The starting design was a 64-residue helical minibinder against a peptidase from Actinomycetota.

Target sequence, possibly a single domain: MTLRITAAHVEAILEQSRAEYPDECCGVILGPEGSDSAQVLKPMINAAHSPTFYEFDSKDLLALYREVDDNSQEIVVVYHSHTETEAYPSRTDISYASEPGAHYVLVSTRKEIAPENEFRSYRIIDGVVTEEDVEIVTRIGD

Starting binder: NWKEELIEYVERYLEENPGYNAEDFEDVFEEEIREIARRNGVSLSRVFRVLRKLLRYLRLIRRR

Co-folded model of the target and the binder:
Amino acid sequence: MTLRITAAHVEAILEQSRAEYPDECCGVILGPEGSDSAQVLKPMINAAHSPTFYEFDSKDLLALYREVDDNSQEIVVVYHSHTETEAYPSRTDISYASEPGAHYVLVSTRKEIAPENEFRSYRIIDGVVTEEDVEIVTRIGD
Amino acid sequence: NWKEELIEYVERYLEENPGYNAEDFEDVFEEEIREIARRNGVSLSRVFRVLRKLLRYLRLIRRR
């Protein structure tokens, strides 16, 4: 399985993770329902304001639900950052993976992390974690 | 718009009940689901399906 994502979105997520350090950052990428096409980056506020945990605010999730419903979209990517550990989902991250069709992206801002380990993508289906390749593309939907 | 009626009710409930985690959502929302369905001529099952999806989104924020 492969995540196809634009370089612009990868850089935006990495910039967000660095700007919010030492707190974890989070957000989603939306796309047309059924497309698996990561088109609309939605950075979101980590309501936990924590270096070890992320949480979406309920008002922000209601707004997200409205946008998804109004535009016939779905959540294609769910992302968050880890500040001191590798880019791999924690047991808690796995338990909260309620969107089995989504790509779960982890970014690590750990000091001296190798670039190839900085941004990784996973599928989380029934608690089973499978890492997937990340294909950087110029744009989505071509 | 019956979906917006449901969303507004859920939003108000969350504001009045900080920390609500949807554990008892079927009991909590049953009367409103029936009233929304009745007022708008929409099936109970359809209103319930939308409620479940909405609450699934909200559980992301309330769980680690």
């Amino acid at each position: 399985m492969t995540l196809r994502i634009t370089a612009a979105h990868v850089e935006a997520i990495l910039e967000q993770s660095r700007a919010e350090y030492p707190d974890e950052c989070c957000g989603v990428i939306l796309g047309p329902e059924g497309s698996d096409s990561a088109q609309v980056l939605k950075p979101m506020i980590n309501a936990a304001h924590s270096p070890t945990f992320y949480e979406f605010d309920s008002k922000d999730l209601l707004a997200l639900y409205r946008e998804v419903d109004d535009n016939s979209q779905e959540i294609v990517v769910v992302y968050h950052s880890h500040t001191e550990t590798e880019a791999y989902p924690s047991r808690t991250d796995i338990s909260y993976a309620s969107e089995p069709g989504a790509h779960y992206v982890l970014v690590s801002t750990r000091k001296e992390i190798a670039p190839e380990n900085e941004f990784r993508s996973y599928r989380i289906i029934d608690g089973v974690v499978t890492e997937e390749d990340v294909e950087i593309v110029t744009r989505i939907g071509d | 718009n019956w979906k917006e009626e449901l969303i507004e009710y859920v939003e108000r409930y969350l504001e009045e009940n900080p920390g609500y985690n949807a554990e008892d959502f079927e009991d909590v929302f049953e009367e409103e689901i029936r009233e929304i369905a009745r007022r708008n001529g929409v099936s109970l099952s359809r209103v319930f399906r939308v409620l479940r999806k909405l609450l699934r989104y909200l559980r992301l924020i309330r769980r680690r």

All structures and binding changes described here were computed by a predictive model, with no laboratory measurement.

The binder lay against the target along its first and third helices. Its Ile7, Leu54, Tyr57 and Leu58 covered a largely hydrophobic patch around the target's Leu61, Leu62 and Tyr65. Salt bridges joined binder Lys3 to target Asp69, binder Glu4 and Glu11 to target Arg66, and binder Arg56 to target Glu99. The binder's tail reached the target's Phe53 and Tyr96.

## Trial 1: Position 61

Arginine in place of the binder's Ile61 left computed binding about level, and the baseline stood. Isoleucine had rested against the target's Glu55, Phe56, Ser58 and Leu61, of which arginine kept only Ser58. New contacts from binder Arg56 and Arg59 to target Ser98 may have offset the loss.

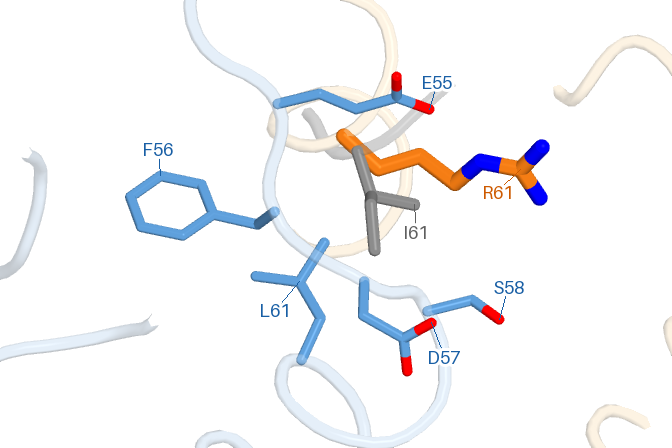
Arginine (orange) in place of binder Ile61 (gray), with target Glu55, Phe56, Ser58 and Leu61 in blue. Dashes in these pictures mark polar contacts in a single prediction; the text counts only contacts that most of the models share.

## Trial 2: Position 8

Aspartate in place of binder Glu8 was computed to be neutral and was not kept. Glutamate had no stable partner, and the shorter acid only grazed the target's Arg66, apparently too little to matter.

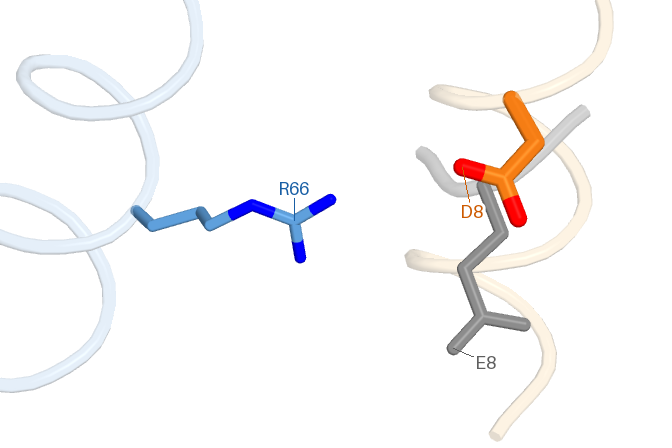
Aspartate in place of binder Glu8, near target Arg66.

## Trial 3: Positions 7, 15 and 63

Leucine in place of binder Ile7, tyrosine in place of Glu15 and tryptophan in place of Arg63 were predicted to diminish binding and were dropped. The original residues had met the target's Tyr65, Arg66, Tyr96 and, faintly, Lys59. The variant could not be placed reliably, so its contacts offered no explanation.

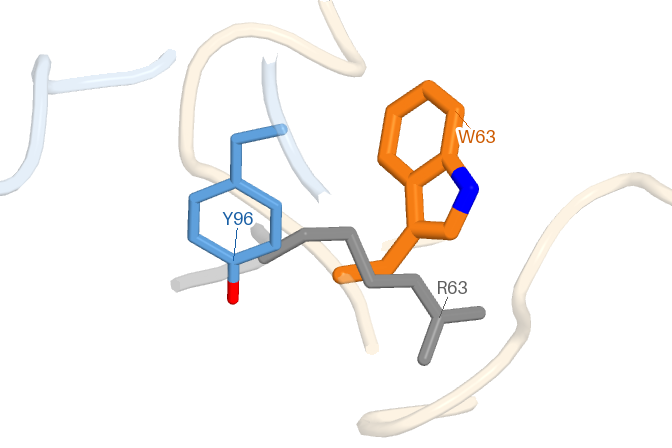
Tryptophan in place of binder Arg63, with target Tyr96.

## Trial 4: Positions 53 and 56

With glutamate in place of binder Lys53 and glutamine in place of Arg56, computed binding went down sharply, and the baseline stayed. Lysine had leaned on target Tyr65, and arginine had paired with target Glu99. The new pose was uncertain, but removing positive charge near an acidic partner plausibly contributed.

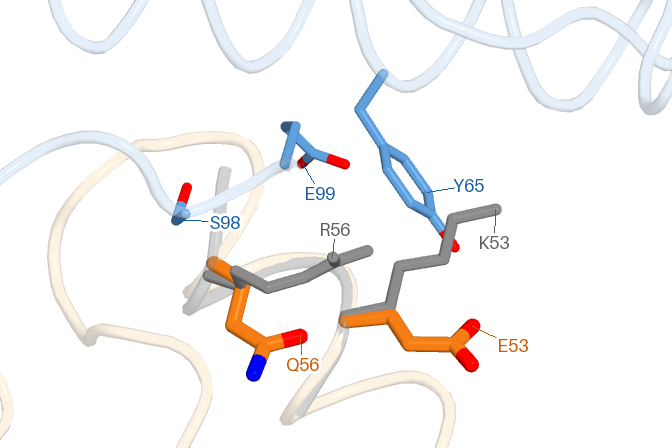
Glutamate and glutamine in place of binder Lys53 and Arg56, overlaid on the earlier pose with target Tyr65, Ser98 and Glu99.

## Trial 5: Position 63

Proline in place of binder Arg63 made little difference to predicted binding and was not adopted. Packing against target Tyr96 gave way to a glancing touch on target Ser95, suggesting that this tail arginine contributed little.

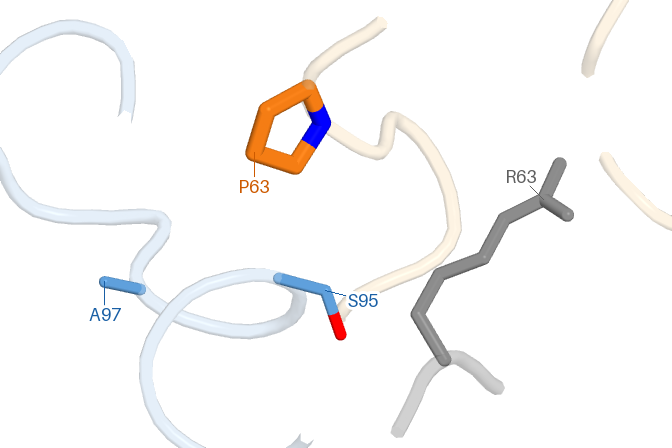
Proline in place of binder Arg63, near target Ser95 and Ala97, with the old binder overlaid on the new pose.

## Trial 6: Positions 57 and 64

Glutamine in place of binder Tyr57 and lysine in place of Arg64 were computed to be unfavorable and were set aside. Tyrosine had sat among the target's Leu64, Tyr65 and Ile75, and arginine against its Phe53 and Thr92. A polar amide may suit that hydrophobic patch poorly, though no dependable pose emerged and neither edit was isolated.

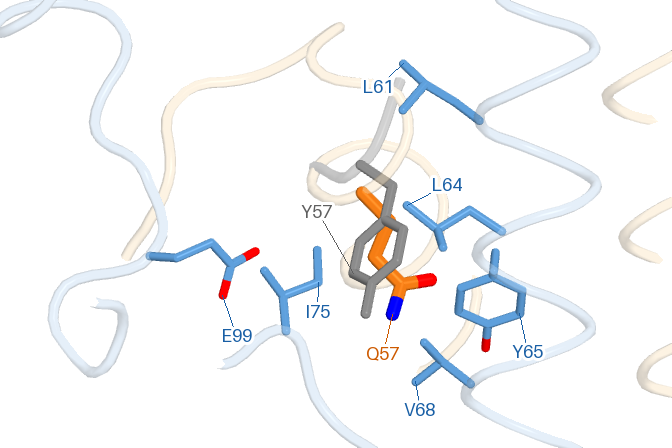
Glutamine in place of binder Tyr57, overlaid on the earlier pose with target Leu64, Tyr65 and Ile75.

## Trial 7: Positions 7, 57 and 61

Valine in place of binder Ile7, isoleucine in place of Tyr57 and arginine in place of Ile61 were predicted to boost binding, and the variant became the baseline. Valine kept contact with target Tyr65, while isoleucine settled against the target's Leu61, Tyr65 and Val68. Binder Arg61 formed a backbone-to-backbone hydrogen bond with target Phe56 and another hydrogen bond with target Ser58. Next door, binder Arg62 gained contacts with the target's Phe53 and Tyr54 backbone.

The same arginine edit had been neutral alone, so the gain seemed to need at least one companion. Perhaps the smaller residue at position 57 let the helix end settle differently.

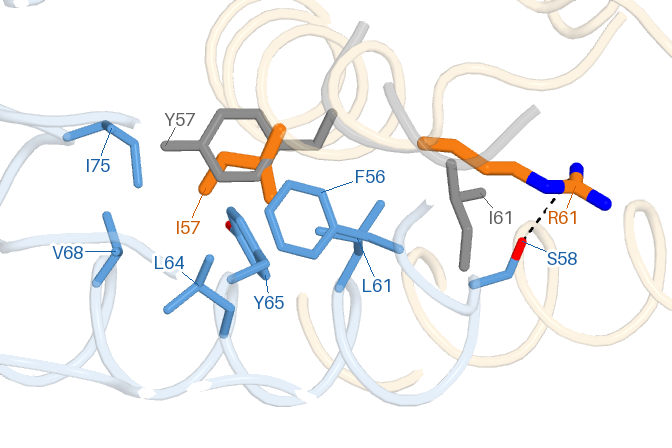
Isoleucine and arginine in place of binder Tyr57 and Ile61, with target Phe56, Ser58, Leu61, Tyr65 and Val68.

## Trial 8: Positions 14, 61 and 62

Isoleucine in place of binder Leu14, isoleucine in place of Arg61 and glutamine in place of Arg62 sent computed binding far down, and none was kept. Position 14 still brushed target Ser58, but position 61 lost its hydrogen bonds. Binder Arg62 had lain against the target's Phe53, Tyr54 and Tyr96, hydrogen bonding to Tyr54 and pairing with Asp93. Glutamine, shorter and uncharged, only skimmed Tyr96. Losing this network probably drove the decline.

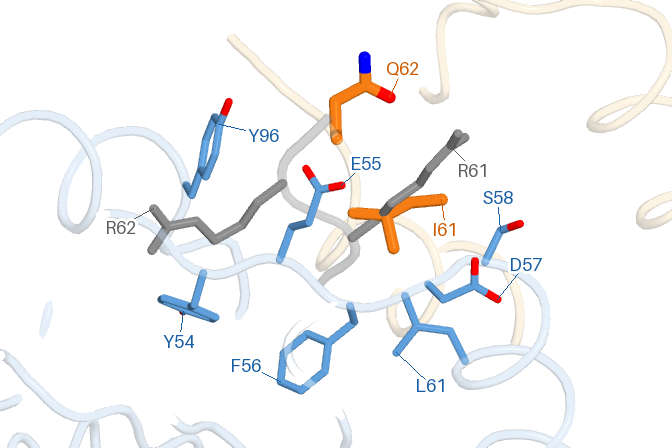
Isoleucine and glutamine in place of binder Arg61 and Arg62, with target Tyr54, Phe56, Ser58 and Tyr96.

## Trial 9: Position 54

With isoleucine in place of binder Leu54, computed binding went up, and the edit was carried forward. Both isomers rested on target Tyr65, so the contacts did not explain the gain. Branching nearer the backbone may have fitted the ring better.

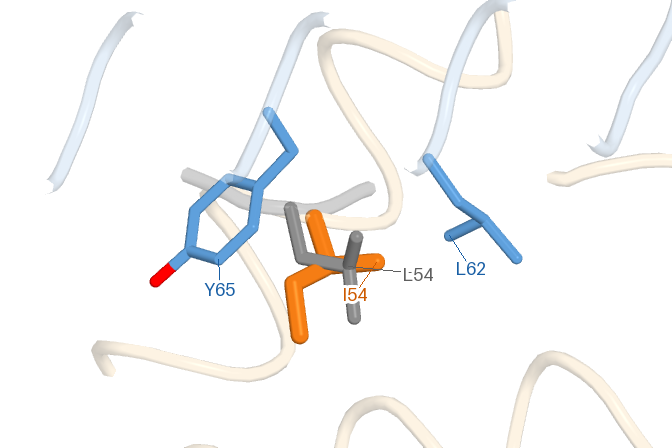
Isoleucine in place of binder Leu54, beside target Leu62 and Tyr65.

## Trial 10: Positions 11, 14 and 59

Arginine in place of binder Glu11, proline in place of Leu14 and aspartate in place of Arg59 were computed to be strongly unfavorable and were discarded. Glutamate had lain against target Leu62, while the other two made only light contact. No trustworthy pose resulted. Proline could have disrupted the first helix, and arginine could have been repelled by the target's Lys59 and Arg66.

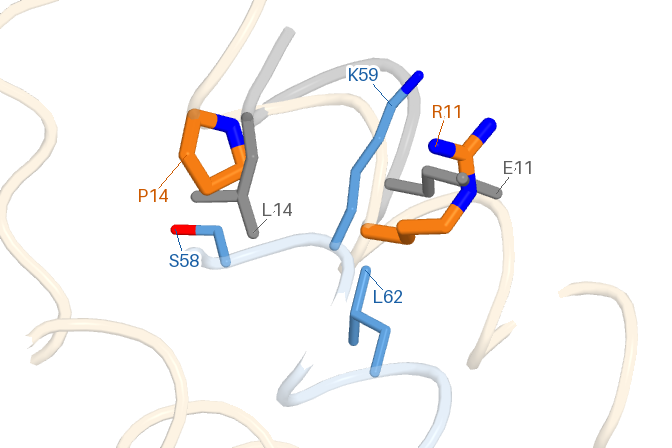
Arginine and proline in place of binder Glu11 and Leu14, overlaid on the earlier pose with target Ser58, Lys59 and Leu62.

## Trial 11: Positions 8, 14, 15 and 59

Aspartate in place of both Glu8 and Glu15 of the binder, valine in place of Leu14 and lysine in place of Arg59 were predicted to boost binding, giving a new baseline. Binder Asp8 formed a salt bridge with target Arg66, and binder Asp15 preserved the one with target Lys59. Valine packed against target Ser58, to which binder Tyr20 now hydrogen bonded, while the new lysine stayed marginal.

Shorter side chains may have let the first helix sit closer. Asp8 alone had been neutral on the starting design, so any benefit from it appeared to depend on context.

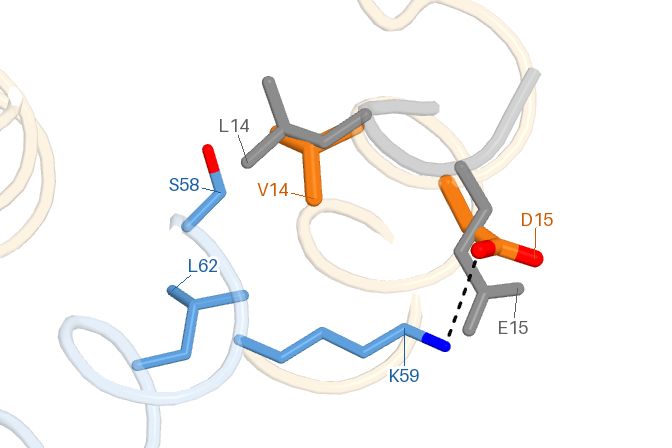
Valine and aspartate in place of binder Leu14 and Glu15, with target Ser58, Lys59 and Leu62.

## Trial 12: Positions 4, 53, 57 and 59

With aspartate in place of binder Glu4, threonine in place of Lys53, valine in place of Ile57 and arginine in place of Lys59, computed binding went down steeply, and the baseline held. Aspartate still paired with target Arg66 and threonine met target Tyr65, but valine fell short of target Val68. Binder Glu11 also lost its bridge to target Arg66. Thinner hydrophobic packing was one possible cause among several.

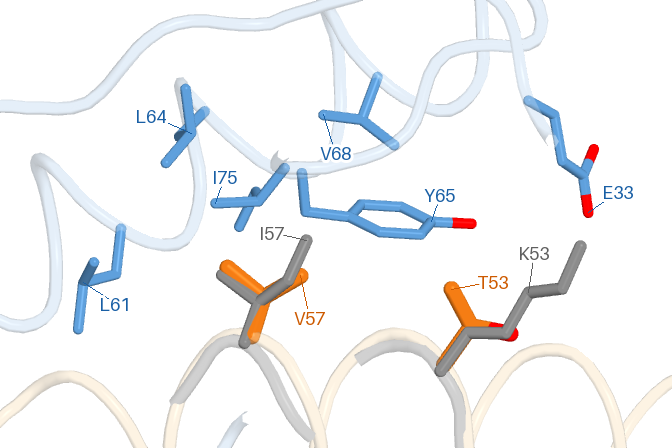
Threonine and valine in place of binder Lys53 and Ile57, with target Glu33, Leu61, Tyr65 and Val68.

## Trial 13: Positions 3 and 64

Histidine in place of binder Lys3 and tryptophan in place of Arg64 were predicted to diminish binding greatly and were rejected. Lysine had paired with target Asp69, and arginine had touched target Phe53. Mostly uncharged histidine would be a poor salt bridge partner, but with the pose unresolved, the bulky tryptophan could equally have been responsible.

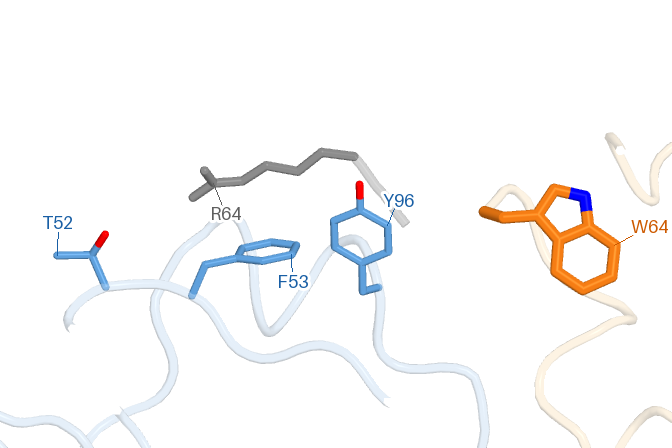
Tryptophan in place of binder Arg64, overlaid on the earlier pose with target Thr52, Phe53 and Tyr96.

## Trial 14: Positions 5 and 25

Aspartate in place of binder Glu5 and leucine in place of Phe25 were computed to be favorable and joined the baseline. Neither position had a lasting target contact before or after, and binder Arg63 lost a backbone hydrogen bond to target Tyr96. The contacts left this gain unexplained.

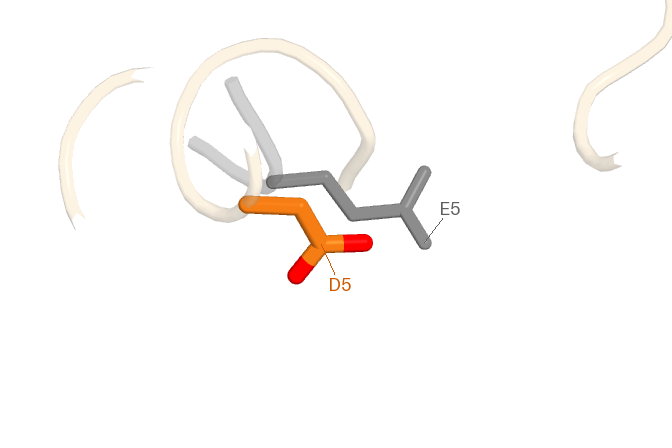
Aspartate in place of binder Glu5, with no target residue near enough to draw.

## Trial 15: Positions 15, 57, 58 and 62

Histidine in place of both Asp15 and Leu58 of the binder, asparagine in place of Ile57 and valine in place of Arg62 drove computed binding far down and were not retained. The binder took a different pose, with all four positions disengaged. Losing salt bridges to the target's Lys59 and Asp93 while putting polar groups over its Leu61 patch probably removed too many anchors.

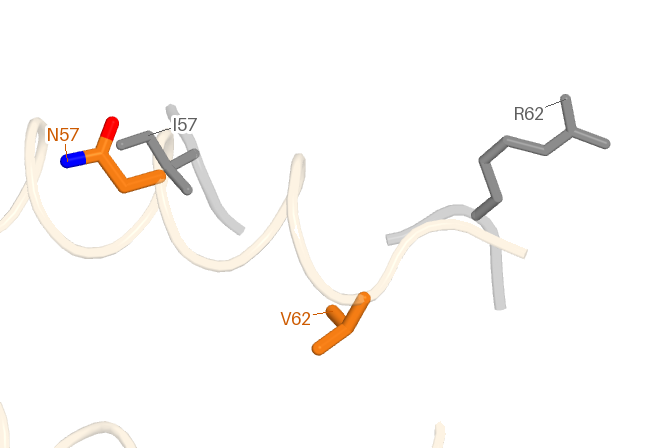
Asparagine and valine in place of binder Ile57 and Arg62, with the old binder overlaid on the new pose and no target residue nearby.

## Trial 16: Position 50

Alanine in place of binder Val50 left predicted binding essentially unchanged, so the baseline remained. Either residue only brushed target Tyr65, consistent with a peripheral position. Elsewhere, binder Arg63 regained its hydrogen bond to target Tyr96, while binder Asp15 lost its salt bridge.

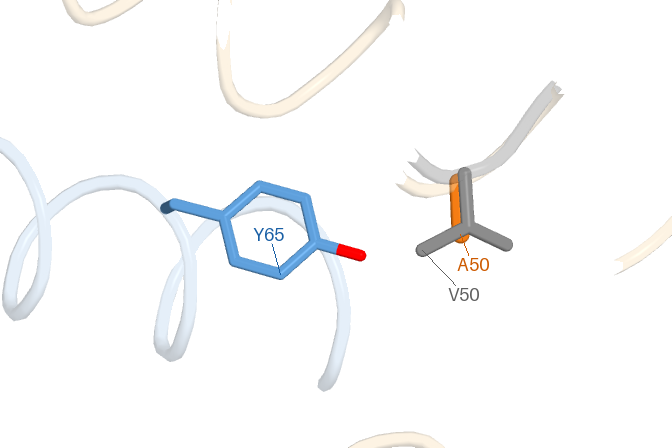
Alanine in place of binder Val50, near target Tyr65.

## Trial 17: Positions 9, 48, 50 and 63

Arginine in place of both Tyr9 and Phe48 of the binder, alanine in place of Val50 and tyrosine in place of Arg63 were computed to be roughly neutral and were not taken up. Positions 9 and 48 stayed off the interface, and position 50 at its edge. Position 63 swapped packing on target Glu55 for a backbone hydrogen bond to target Tyr96, apparently an even trade.

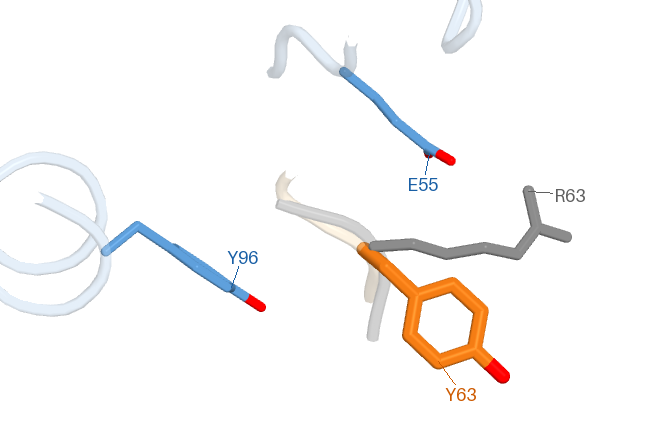
Tyrosine in place of binder Arg63, with target Glu55 and Tyr96.

## Trial 18: Positions 3, 11 and 59

Leucine in place of both Lys3 and Glu11 of the binder, with isoleucine in place of Lys59, was predicted to diminish binding severely, and the baseline was kept. No reliable pose was found. Position 59 had hardly engaged the target, making the removal of salt bridges to target Asp69 and Arg66 the likelier cause.

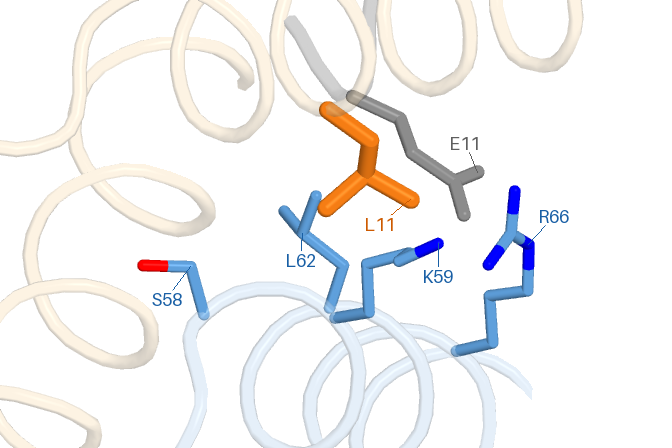
Leucine in place of binder Glu11, overlaid on the earlier pose with target Lys59, Leu62 and Arg66.

## Trial 19: Position 10

Tryptophan in place of binder Val10 was computed to be highly unfavorable and was dropped. Valine had rested on target Leu62, whereas tryptophan found no stable partner. Binder Val7 and Asp8 lost their hold on target Arg66, as did binder Val14 on target Ser58, suggesting that the large ring displaced the first helix.

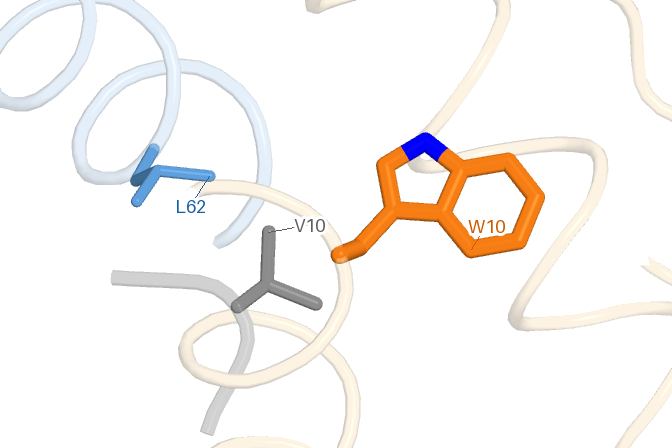
Tryptophan in place of binder Val10, with target Leu62.

## The resulting design

The best design came from trial 14 and also carried the edits of trials 7, 9 and 11. Its predicted binding was far better than at the start, with a confidently modelled interface.

Final binder: NWKEDLVDYVERYVDENPGYNAEDLEDVFEEEIREIARRNGVSLSRVFRVLRKILRILKLRRRR

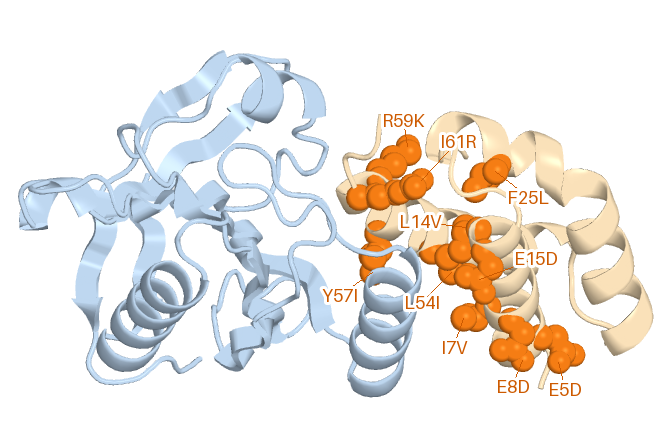
The final complex, with the target pale blue, the binder pale orange and side chains changed from the start as orange spheres.

The predictions favored aliphatic side chains over the target's Leu61, Leu62, Tyr65 and Val68, supplied by binder Val7, Val10, Ile54, Ile57, Leu58 and Leu60. Single edits supported isoleucine over leucine at position 54 and valine over tryptophan at position 10, while most other preferences rested on combined edits.

Around that core, they favored complementary charges: binder Lys3 for target Asp69, acids at binder positions 8 and 11 for target Arg66, and binder Arg56 for target Glu99. Near the tail, binder Arg61 paired its backbone with target Phe56, and binder Arg62 joined aromatic packing to a salt bridge with target Asp93. Binder positions 9, 48, 50 and 63 tolerated the changes in the neutral trials.

The predictions disfavored variants that put a bulky ring at binder position 10, proline in the first helix or polar residues at positions 57 and 58, and those that removed or reversed the charge at positions 3, 11, 56 or 62.